Researcher: The target is histone H5/human double-stranded RNA-specific adenosine deaminase, possibly a single domain: GSHMASHPTYSEMIAAAIRAEGEGGGSSRQSIQAYIKSHYKVGHNKKEINRVLYSLLAAGVLKQTKGVPGSWALAK

The starting nanobody, numbered sequentially along its chain, is: QVKLQESGGGLVQPGGSLRLSCASSVPIFSDYYFGWYRQAPGKQRELVAGIDDDGQKYYADSVKGRFTISRDDAKNTVFLQMNSLTTEDTAVYYCNADDISLPPQNNYWGQGTQVTVSS

Co-folded model of the target and the binder:
Amino acid sequence: GSHMASHPTYSEMIAAAIRAEGEGGGSSRQSIQAYIKSHYKVGHNKKEINRVLYSLLAAGVLKQTKGVPGSWALAK
Amino acid sequence: QVKLQESGGGLVQPGGSLRLSCASSVPIFSDYYFGWYRQAPGKQRELVAGIDDDGQKYYADSVKGRFTISRDDAKNTVFLQMNSLTTEDTAVYYCNADDISLPPQNNYWGQGTQVTVSS
Repeated sequence: GSHMASHPTYSEMIAAAIRAEGEGGGSSRQSIQAYIKSHYKVGHNKKEINRVLYSLLAAGVLKQTKGVPGSWALAK
Repeated sequence: QVKLQESGGGLVQPGGSLRLSCASSVPIFSDYYFGWYRQAPGKQRELVAGIDDDGQKYYADSVKGRFTISRDDAKNTVFLQMNSLTTEDTAVYYCNADDISLPPQNNYWGQGTQVTVSS
């Protein structure tokens, strides 16, 4: 059977974390993880967050700022 | 201190192939994510392909189906097999090791290897 997801996709949660931090040249891996932990019921999914960060970077959805890698920002 | 050394670049005709190597002073199966980046003249450095500590691979859309990232844990070496090259693939290619451990992230770069695709 199927069931309702308890949280948005990791892509959506990462984007929300970056937007919530606002202007500043990008968000750190740690601040994104902290935001997701405090706003969603996903447990300790640090590895999955890192995997999605790199997937989104490869797809051009995210960019790295401040001398790559180190800070994550929305590309557009 | 992590040291990375790229090799395998050169001049190749369109449609040709090259294999890049990145020798690493740190174990490639540890907490490091490895990536190949490229920088063409006048452009920003961009991720081409990445491989994580579990072997999961990531590719830029522009190279999917043509490039393959891989690793050889015994030789501490990451590879980029580049097939069906076009002039748009001309760039300096850099190897990067991203320390994803907590706390602060550190990353390291090789010196780069030039890939030139020209008839």

Modeller: All structures and outcomes here are computed predictions, with no experimental confirmation.

Researcher: What does Tyr59Phe/Asp98Asn do, in the binder's CDR2 and CDR3?

Modeller: It comes out far behind in the prediction. Binder Asp98 forms a salt bridge with target Arg29, hydrogen-bonds to target Tyr54 and rests against target Pro69, whereas Tyr59 only grazes target Ala58. The variant has no reliable pose. Losing the charge at 98 is the likelier cause, though the changes are not separated.

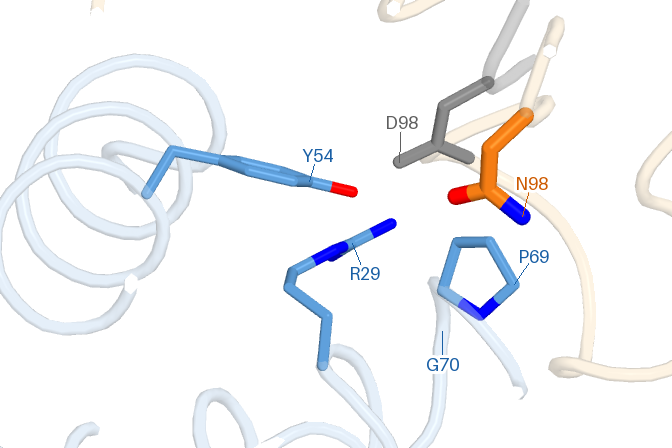
Binder Asp98Asn beside target Arg29, Tyr54 and Pro69, with the old side chain gray, the new one orange and target residues blue. Each close-up shows one of several predicted models, with close polar atoms joined by dashes; the text counts only contacts that most of the models share.

Researcher: What about Tyr33Lys/Asp52Lys/Asp53Leu/Asp99Glu, across all three CDRs?

Modeller: That is a much poorer predicted binder. In the parent, Tyr33 lies against target Asn50 and Tyr54, while Asp52 and Asp53 pair with target Arg51 and Lys47, respectively. Removing those acids and adding two lysines probably suits this positive surface badly, and the variant cannot be placed with confidence.

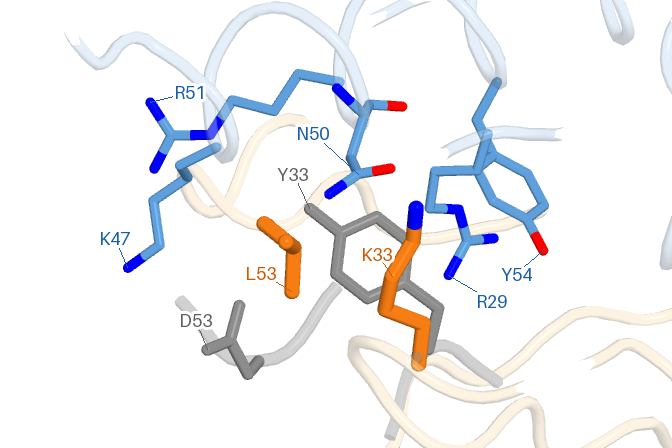
Binder Tyr33Lys/Asp53Leu overlaid on the parent's pose, near target Lys47, Asn50, Arg51 and Tyr54.

Researcher: And Asp52Trp/Asp98Thr?

Modeller: The pair is predicted to be strongly deleterious. Neither tryptophan nor threonine can replace the salt bridges to target Arg51 and Arg29, and no convincing pose emerges. Either loss could be responsible, as could tryptophan's bulk.

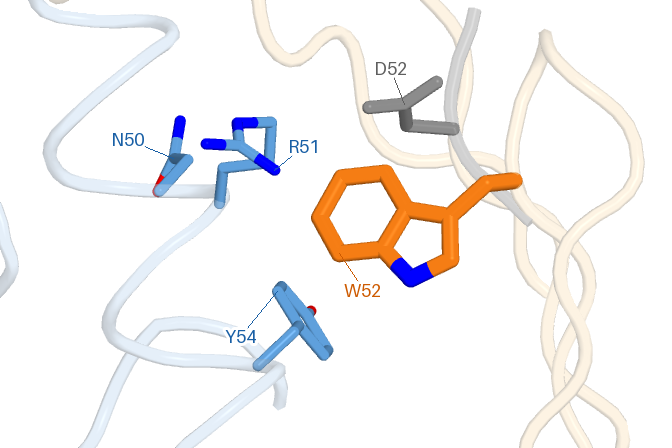
Binder Asp52Trp with target Asn50, Arg51 and Tyr54.

Researcher: How does Tyr33Trp/Asp99Glu fare?

Modeller: It is predicted to be about neutral, so the parent stays. Trp33 keeps the contact with target Tyr54 but not Asn50, and Glu99, like aspartate, only brushes target Arg29. Binder Ile100 and Gln105 also stop packing against that arginine, with no evident net cost.

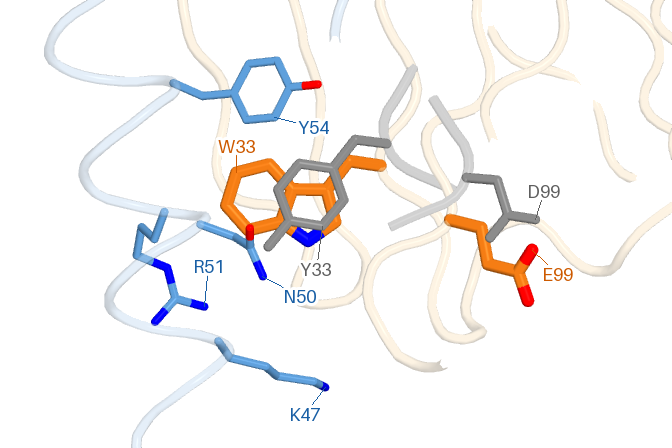
Binder Tyr33Trp/Asp99Glu with target Lys47, Asn50, Arg51 and Tyr54.

Researcher: What happens with Asp98Ser/Asn107Gly, both in CDR3?

Modeller: This step falls far behind in the prediction. Serine lacks the charge that pairs with target Arg29, and glycine removes the side chain resting on target Pro69. The pose becomes uncertain, as with the earlier Asp98 replacements, which suggests that this acid anchors the loop.

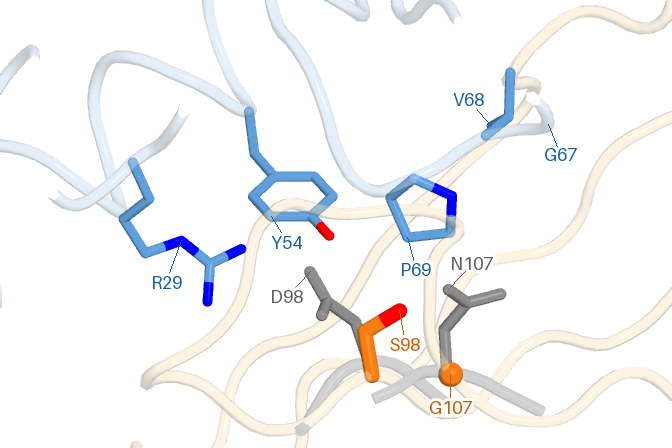
Binder Asp98Ser/Asn107Gly overlaid on the parent's pose, near target Arg29, Tyr54 and Pro69.

Researcher: And Tyr58Glu/Ile100Gln/Asn107Ile, in CDR2 and CDR3?

Modeller: It is a far poorer predicted binder, with no dependable pose. The parent's Tyr58 lies across target Arg51, Tyr54 and Ser55, while its Ile100 meets target Arg29. Polar replacements may give up useful packing, although the change beside target Pro69 could also contribute.

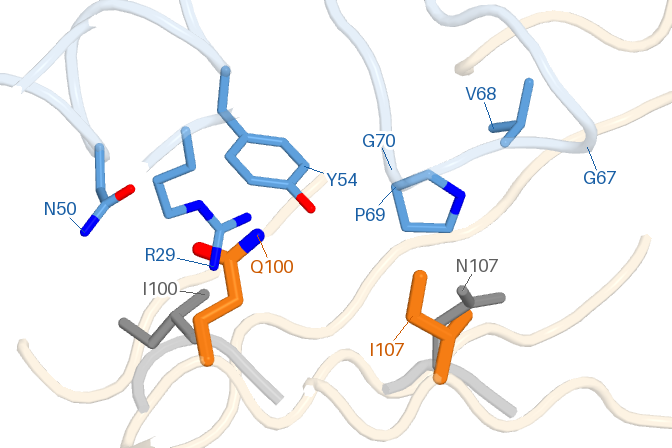
Binder Ile100Gln/Asn107Ile overlaid on the parent's pose, near target Arg29, Asn50 and Pro69.

Researcher: What does Tyr58Leu/Ser101Asp give?

Modeller: It comes out ahead in the prediction and becomes the parent. Leu58 keeps only the packing against target Tyr54. In CDR3, Ser101 has no stable partner, but Asp101 forms a salt bridge with target Lys46, while binder Leu102 loses its contact with that lysine. The new charge pair plausibly outweighs the reduced packing.

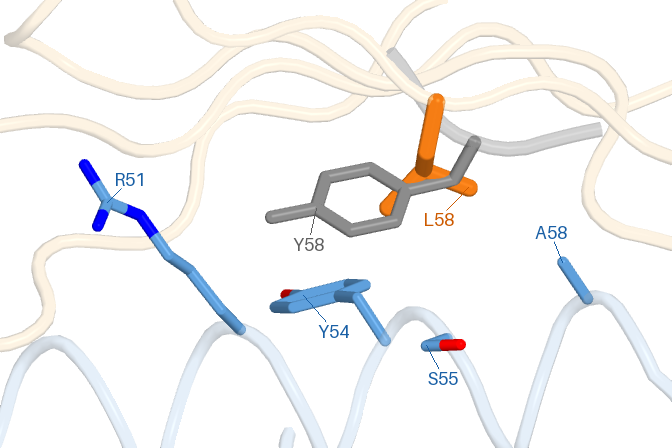
Binder Tyr58Leu with target Arg51, Tyr54, Ser55 and Ala58.

Researcher: From that parent, what about Tyr33Asn/Asp53Glu?

Modeller: The step is predicted to be deleterious. Asn33 still meets target Tyr54, though without a ring. Glu53 touches target Lys47 but loses the salt bridge, so the acid's length may matter as well as its charge.

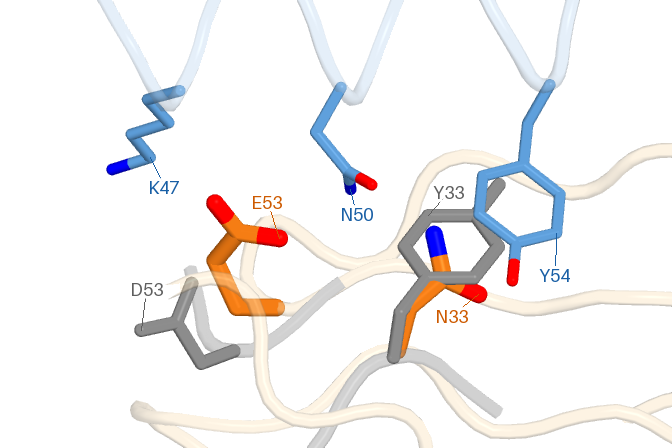
Binder Tyr33Asn/Asp53Glu with target Lys47, Asn50 and Tyr54.

Researcher: And Tyr33Asp/Asp53Ile/Leu58Ile/Asp99Phe?

Modeller: The prediction puts it far behind, without a trustworthy pose. The changes remove the acid paired with target Lys47, alter two side chains against target Tyr54, and add a ring where binder Asp99 has a backbone hydrogen bond with target Arg29. Their shares of the loss cannot be separated.

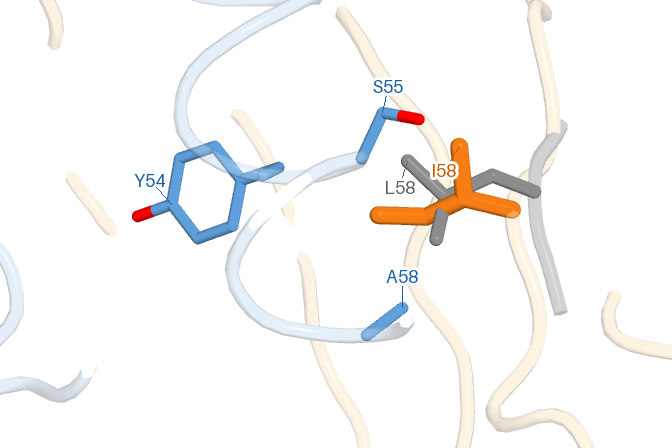
Binder Leu58Ile with target Tyr54, Ser55 and Ala58.

Researcher: How does Tyr33Phe/Gln56Arg/Leu58Tyr compare?

Modeller: It is a better predicted binder, and all three changes carry forward. Phe33 stays against target Tyr54, and the restored Tyr58 reaches target Ser55 as well as Tyr54, so broader packing may help. Arg56 in CDR2 touches target Arg51 as glutamine does, but brings two positive charges together, so its contacts do not explain the gain.

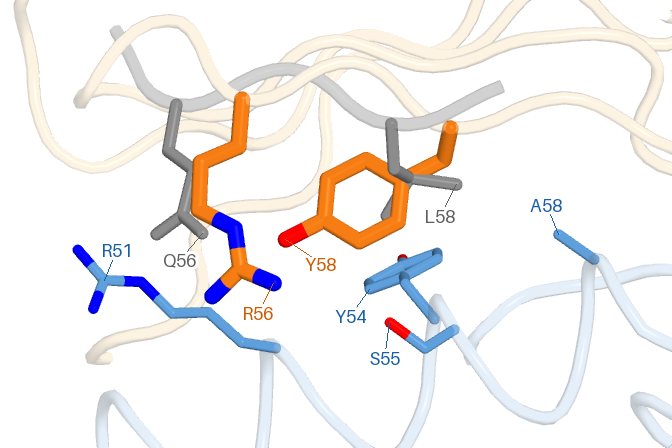
Binder Gln56Arg/Leu58Tyr with target Arg51, Tyr54 and Ser55.

Researcher: What about Phe33Leu/Asp99Asn/Asp101Ser?

Modeller: It comes out roughly level in the prediction and is not kept. Leu33 still packs against target Tyr54, suggesting that a nonaromatic hydrophobic group can serve. Binder positions 99 and 101 lose their backbone hydrogen bonds with target Arg29 and Lys46, without an apparent net penalty.

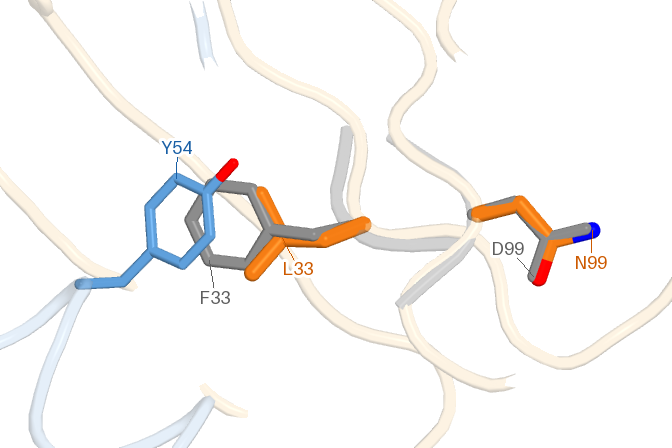
Binder Phe33Leu/Asp99Asn with target Tyr54.

Researcher: And Phe33Tyr/Tyr59His/Asn96Pro?

Modeller: This is a poorer predicted binder. Tyr33 regains target Asn50, His59 has no lasting contact, and Pro96 settles against target Pro69. Framework Tyr37 gains packing along target Gly67 to Pro69, but binder Leu47, Arg56 and Asn107 lose theirs against target Leu57, Arg51 and Pro69, respectively. Proline at the base of CDR3 may shift how the binder sits.

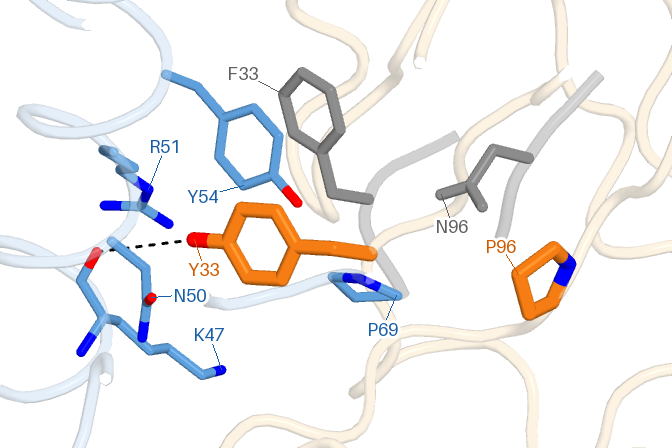
Binder Phe33Tyr/Asn96Pro with target Asn50, Tyr54 and Pro69.

Researcher: What does Asp101Trp/Asn107Gln do?

Modeller: Its predicted effect is about neutral, leaving the parent in place. Trp101 trades a backbone hydrogen bond with target Lys46 for packing along target Lys46 and Lys47, whose long carbon chains can support a ring. Gln107 maintains the contact with target Pro69.

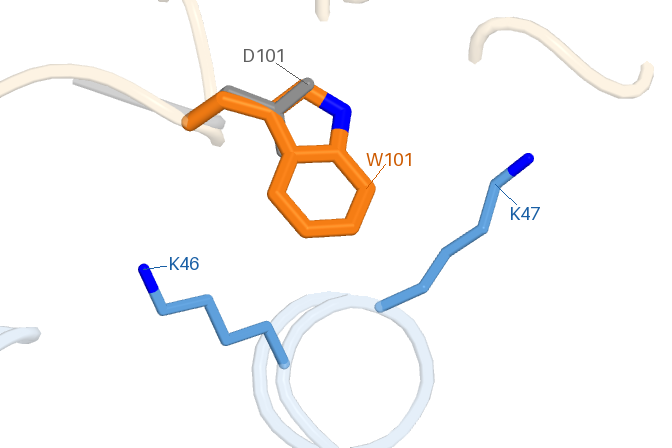
Binder Asp101Trp with target Lys46 and Lys47.

Researcher: And Asp52Gln/Asn107Arg?

Modeller: These changes are predicted to be strongly deleterious. Glutamine cannot keep the salt bridge to target Arg51, and arginine adds bulk and positive charge near target Pro69. With no reliable pose to inspect, I can only infer a poorer charge match.

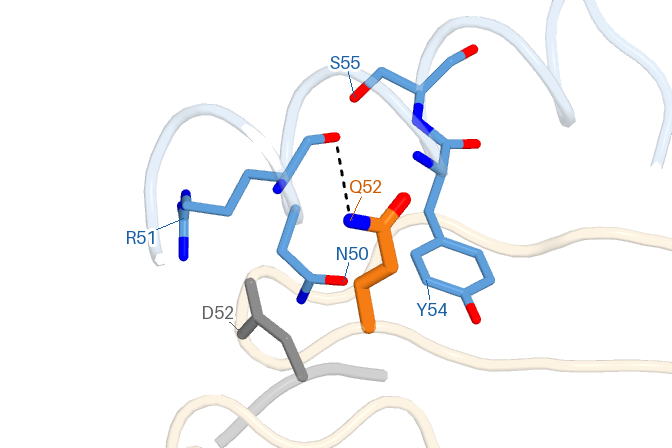
Binder Asp52Gln with target Asn50, Arg51, Tyr54 and Ser55.

Researcher: How about Phe33Leu/Asp99Asn/Asp101Ser/Leu102Gly?

Modeller: It roughly ties with the parent in the prediction and is set aside. The first three changes behave much as before, with packing against target Tyr54 preserved. Adding Leu102Gly removes only a glancing contact with target Gln30, so that leucine seems dispensable here.

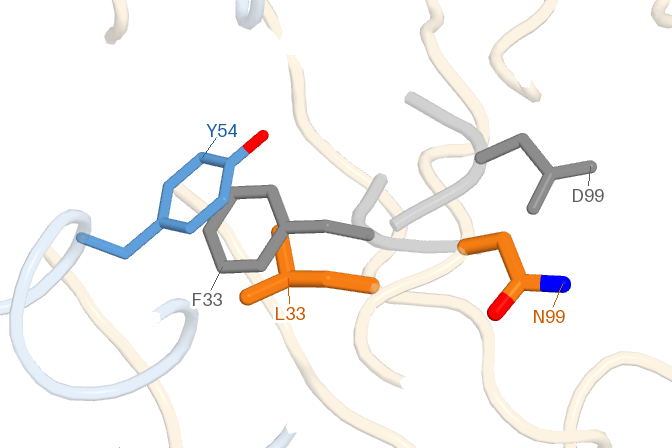
Binder Phe33Leu/Asp99Asn shown with target Tyr54.

Researcher: What happens with Asp99Asn/Ile100Thr/Leu102Gly/Asn106Glu, all in CDR3?

Modeller: The step is predicted to be beneficial and gives the new parent. Ile100 packs against target Asn50; Thr100 keeps that contact, adds a backbone hydrogen bond there and reaches target Arg29. Asn99 loses its backbone hydrogen bond with that arginine, Gly102 skims target Gln30, and position 106 still has no steady partner. Threonine is a plausible contributor, but it is not tested alone.

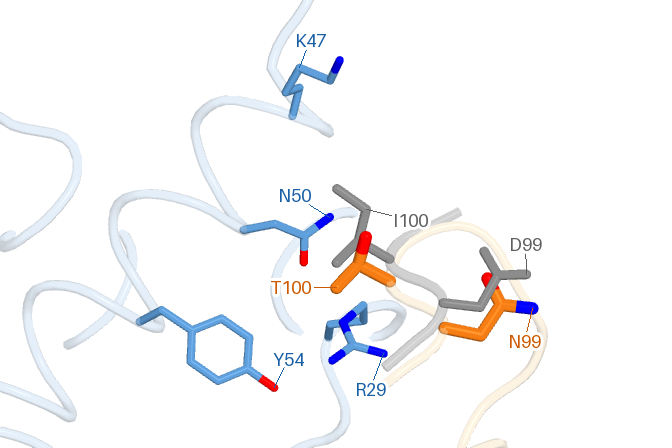
Binder Asp99Asn/Ile100Thr with target Arg29, Lys47, Asn50 and Tyr54.

Researcher: And Phe33Trp/Asn107Ile?

Modeller: That comes out behind in the prediction. The two positions still meet target Tyr54 and Pro69, respectively, so the contacts do not explain the decline. Tryptophan at 33 also appears in an earlier neutral step, which casts some suspicion on Ile107, although the parent differs.

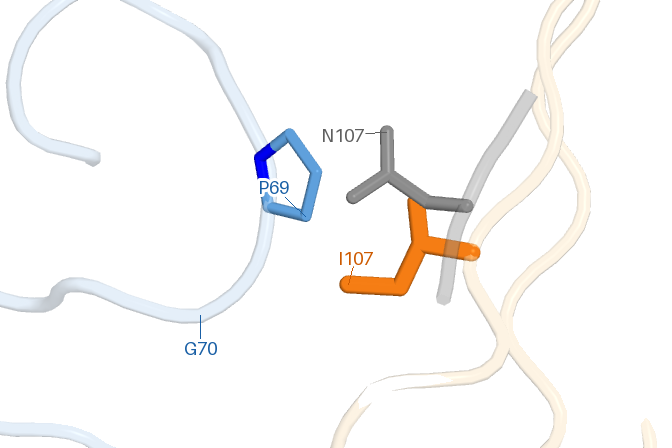
Binder Asn107Ile with target Pro69 and Gly70.

Researcher: What about Asn96Asp/Asn99Tyr/Thr100Ser/Asn107Asp?

Modeller: It is a much poorer predicted binder. Both new aspartates lose the packing against target Pro69, whose nonpolar ring offers a charge no partner. Ser100 retains only the backbone hydrogen bond with target Asn50, and binder Tyr37 stops packing against target Gln64. Tyr99 gains a backbone hydrogen bond with target Arg29, and binder Asp98 a hydrogen bond to target Gln64, but these apparently cannot compensate.

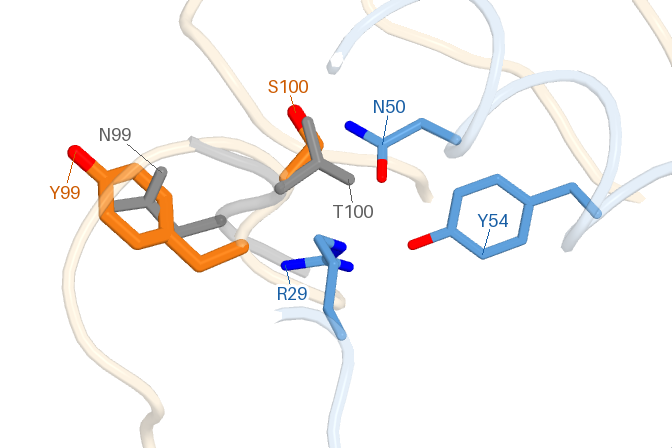
Binder Asn99Tyr/Thr100Ser with target Arg29, Asn50 and Tyr54.

Researcher: Which design is best overall?

Modeller: The one carrying Tyr33Phe/Gln56Arg/Asp99Asn/Ile100Thr/Ser101Asp/Leu102Gly/Asn106Glu. It is a far better predicted binder than the start, with a moderately confident interface. Its sequence is: QVKLQESGGGLVQPGGSLRLSCASSVPIFSDYFFGWYRQAPGKQRELVAGIDDDGRKYYADSVKGRFTISRDDAKNTVFLQMNSLTTEDTAVYYCNADNTDGPPQENYWGQGTQVTVSS

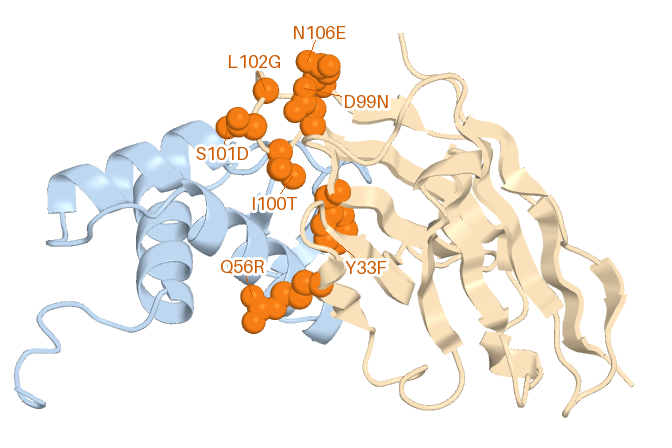
The final complex, with the target pale blue, the binder pale orange and side chains that differ from the start as orange spheres.

Researcher: What does this target want from a binder?

Modeller: The predictions favor acids facing its positive residues: binder Asp98 at target Arg29, Asp53 at target Lys47, and Asp54 at target Lys47 and Arg51. They also favor keeping binder Asp52, although its salt bridge is not among the final contacts. Asp101 pairs with target Lys46 but seems more replaceable.

Around target Tyr54, they favor a hydrophobic or aromatic side chain at binder position 33, with phenylalanine there and tyrosine at 58 in the best design. Binder Thr100 suits target Arg29 and Asn50. Uncharged binder Asn96, Asn107 and Trp109 cover target Pro69, while framework Tyr37 meets target Gln64 and framework Leu47 meets target Leu57 and Ala58.

The predictions disfavor combinations that replace the binder's aspartates at 52, 53 or 98, put a charge at 33 or 107, or put proline or aspartate at 96. Because every step combines changes, these preferences for individual positions remain inferences.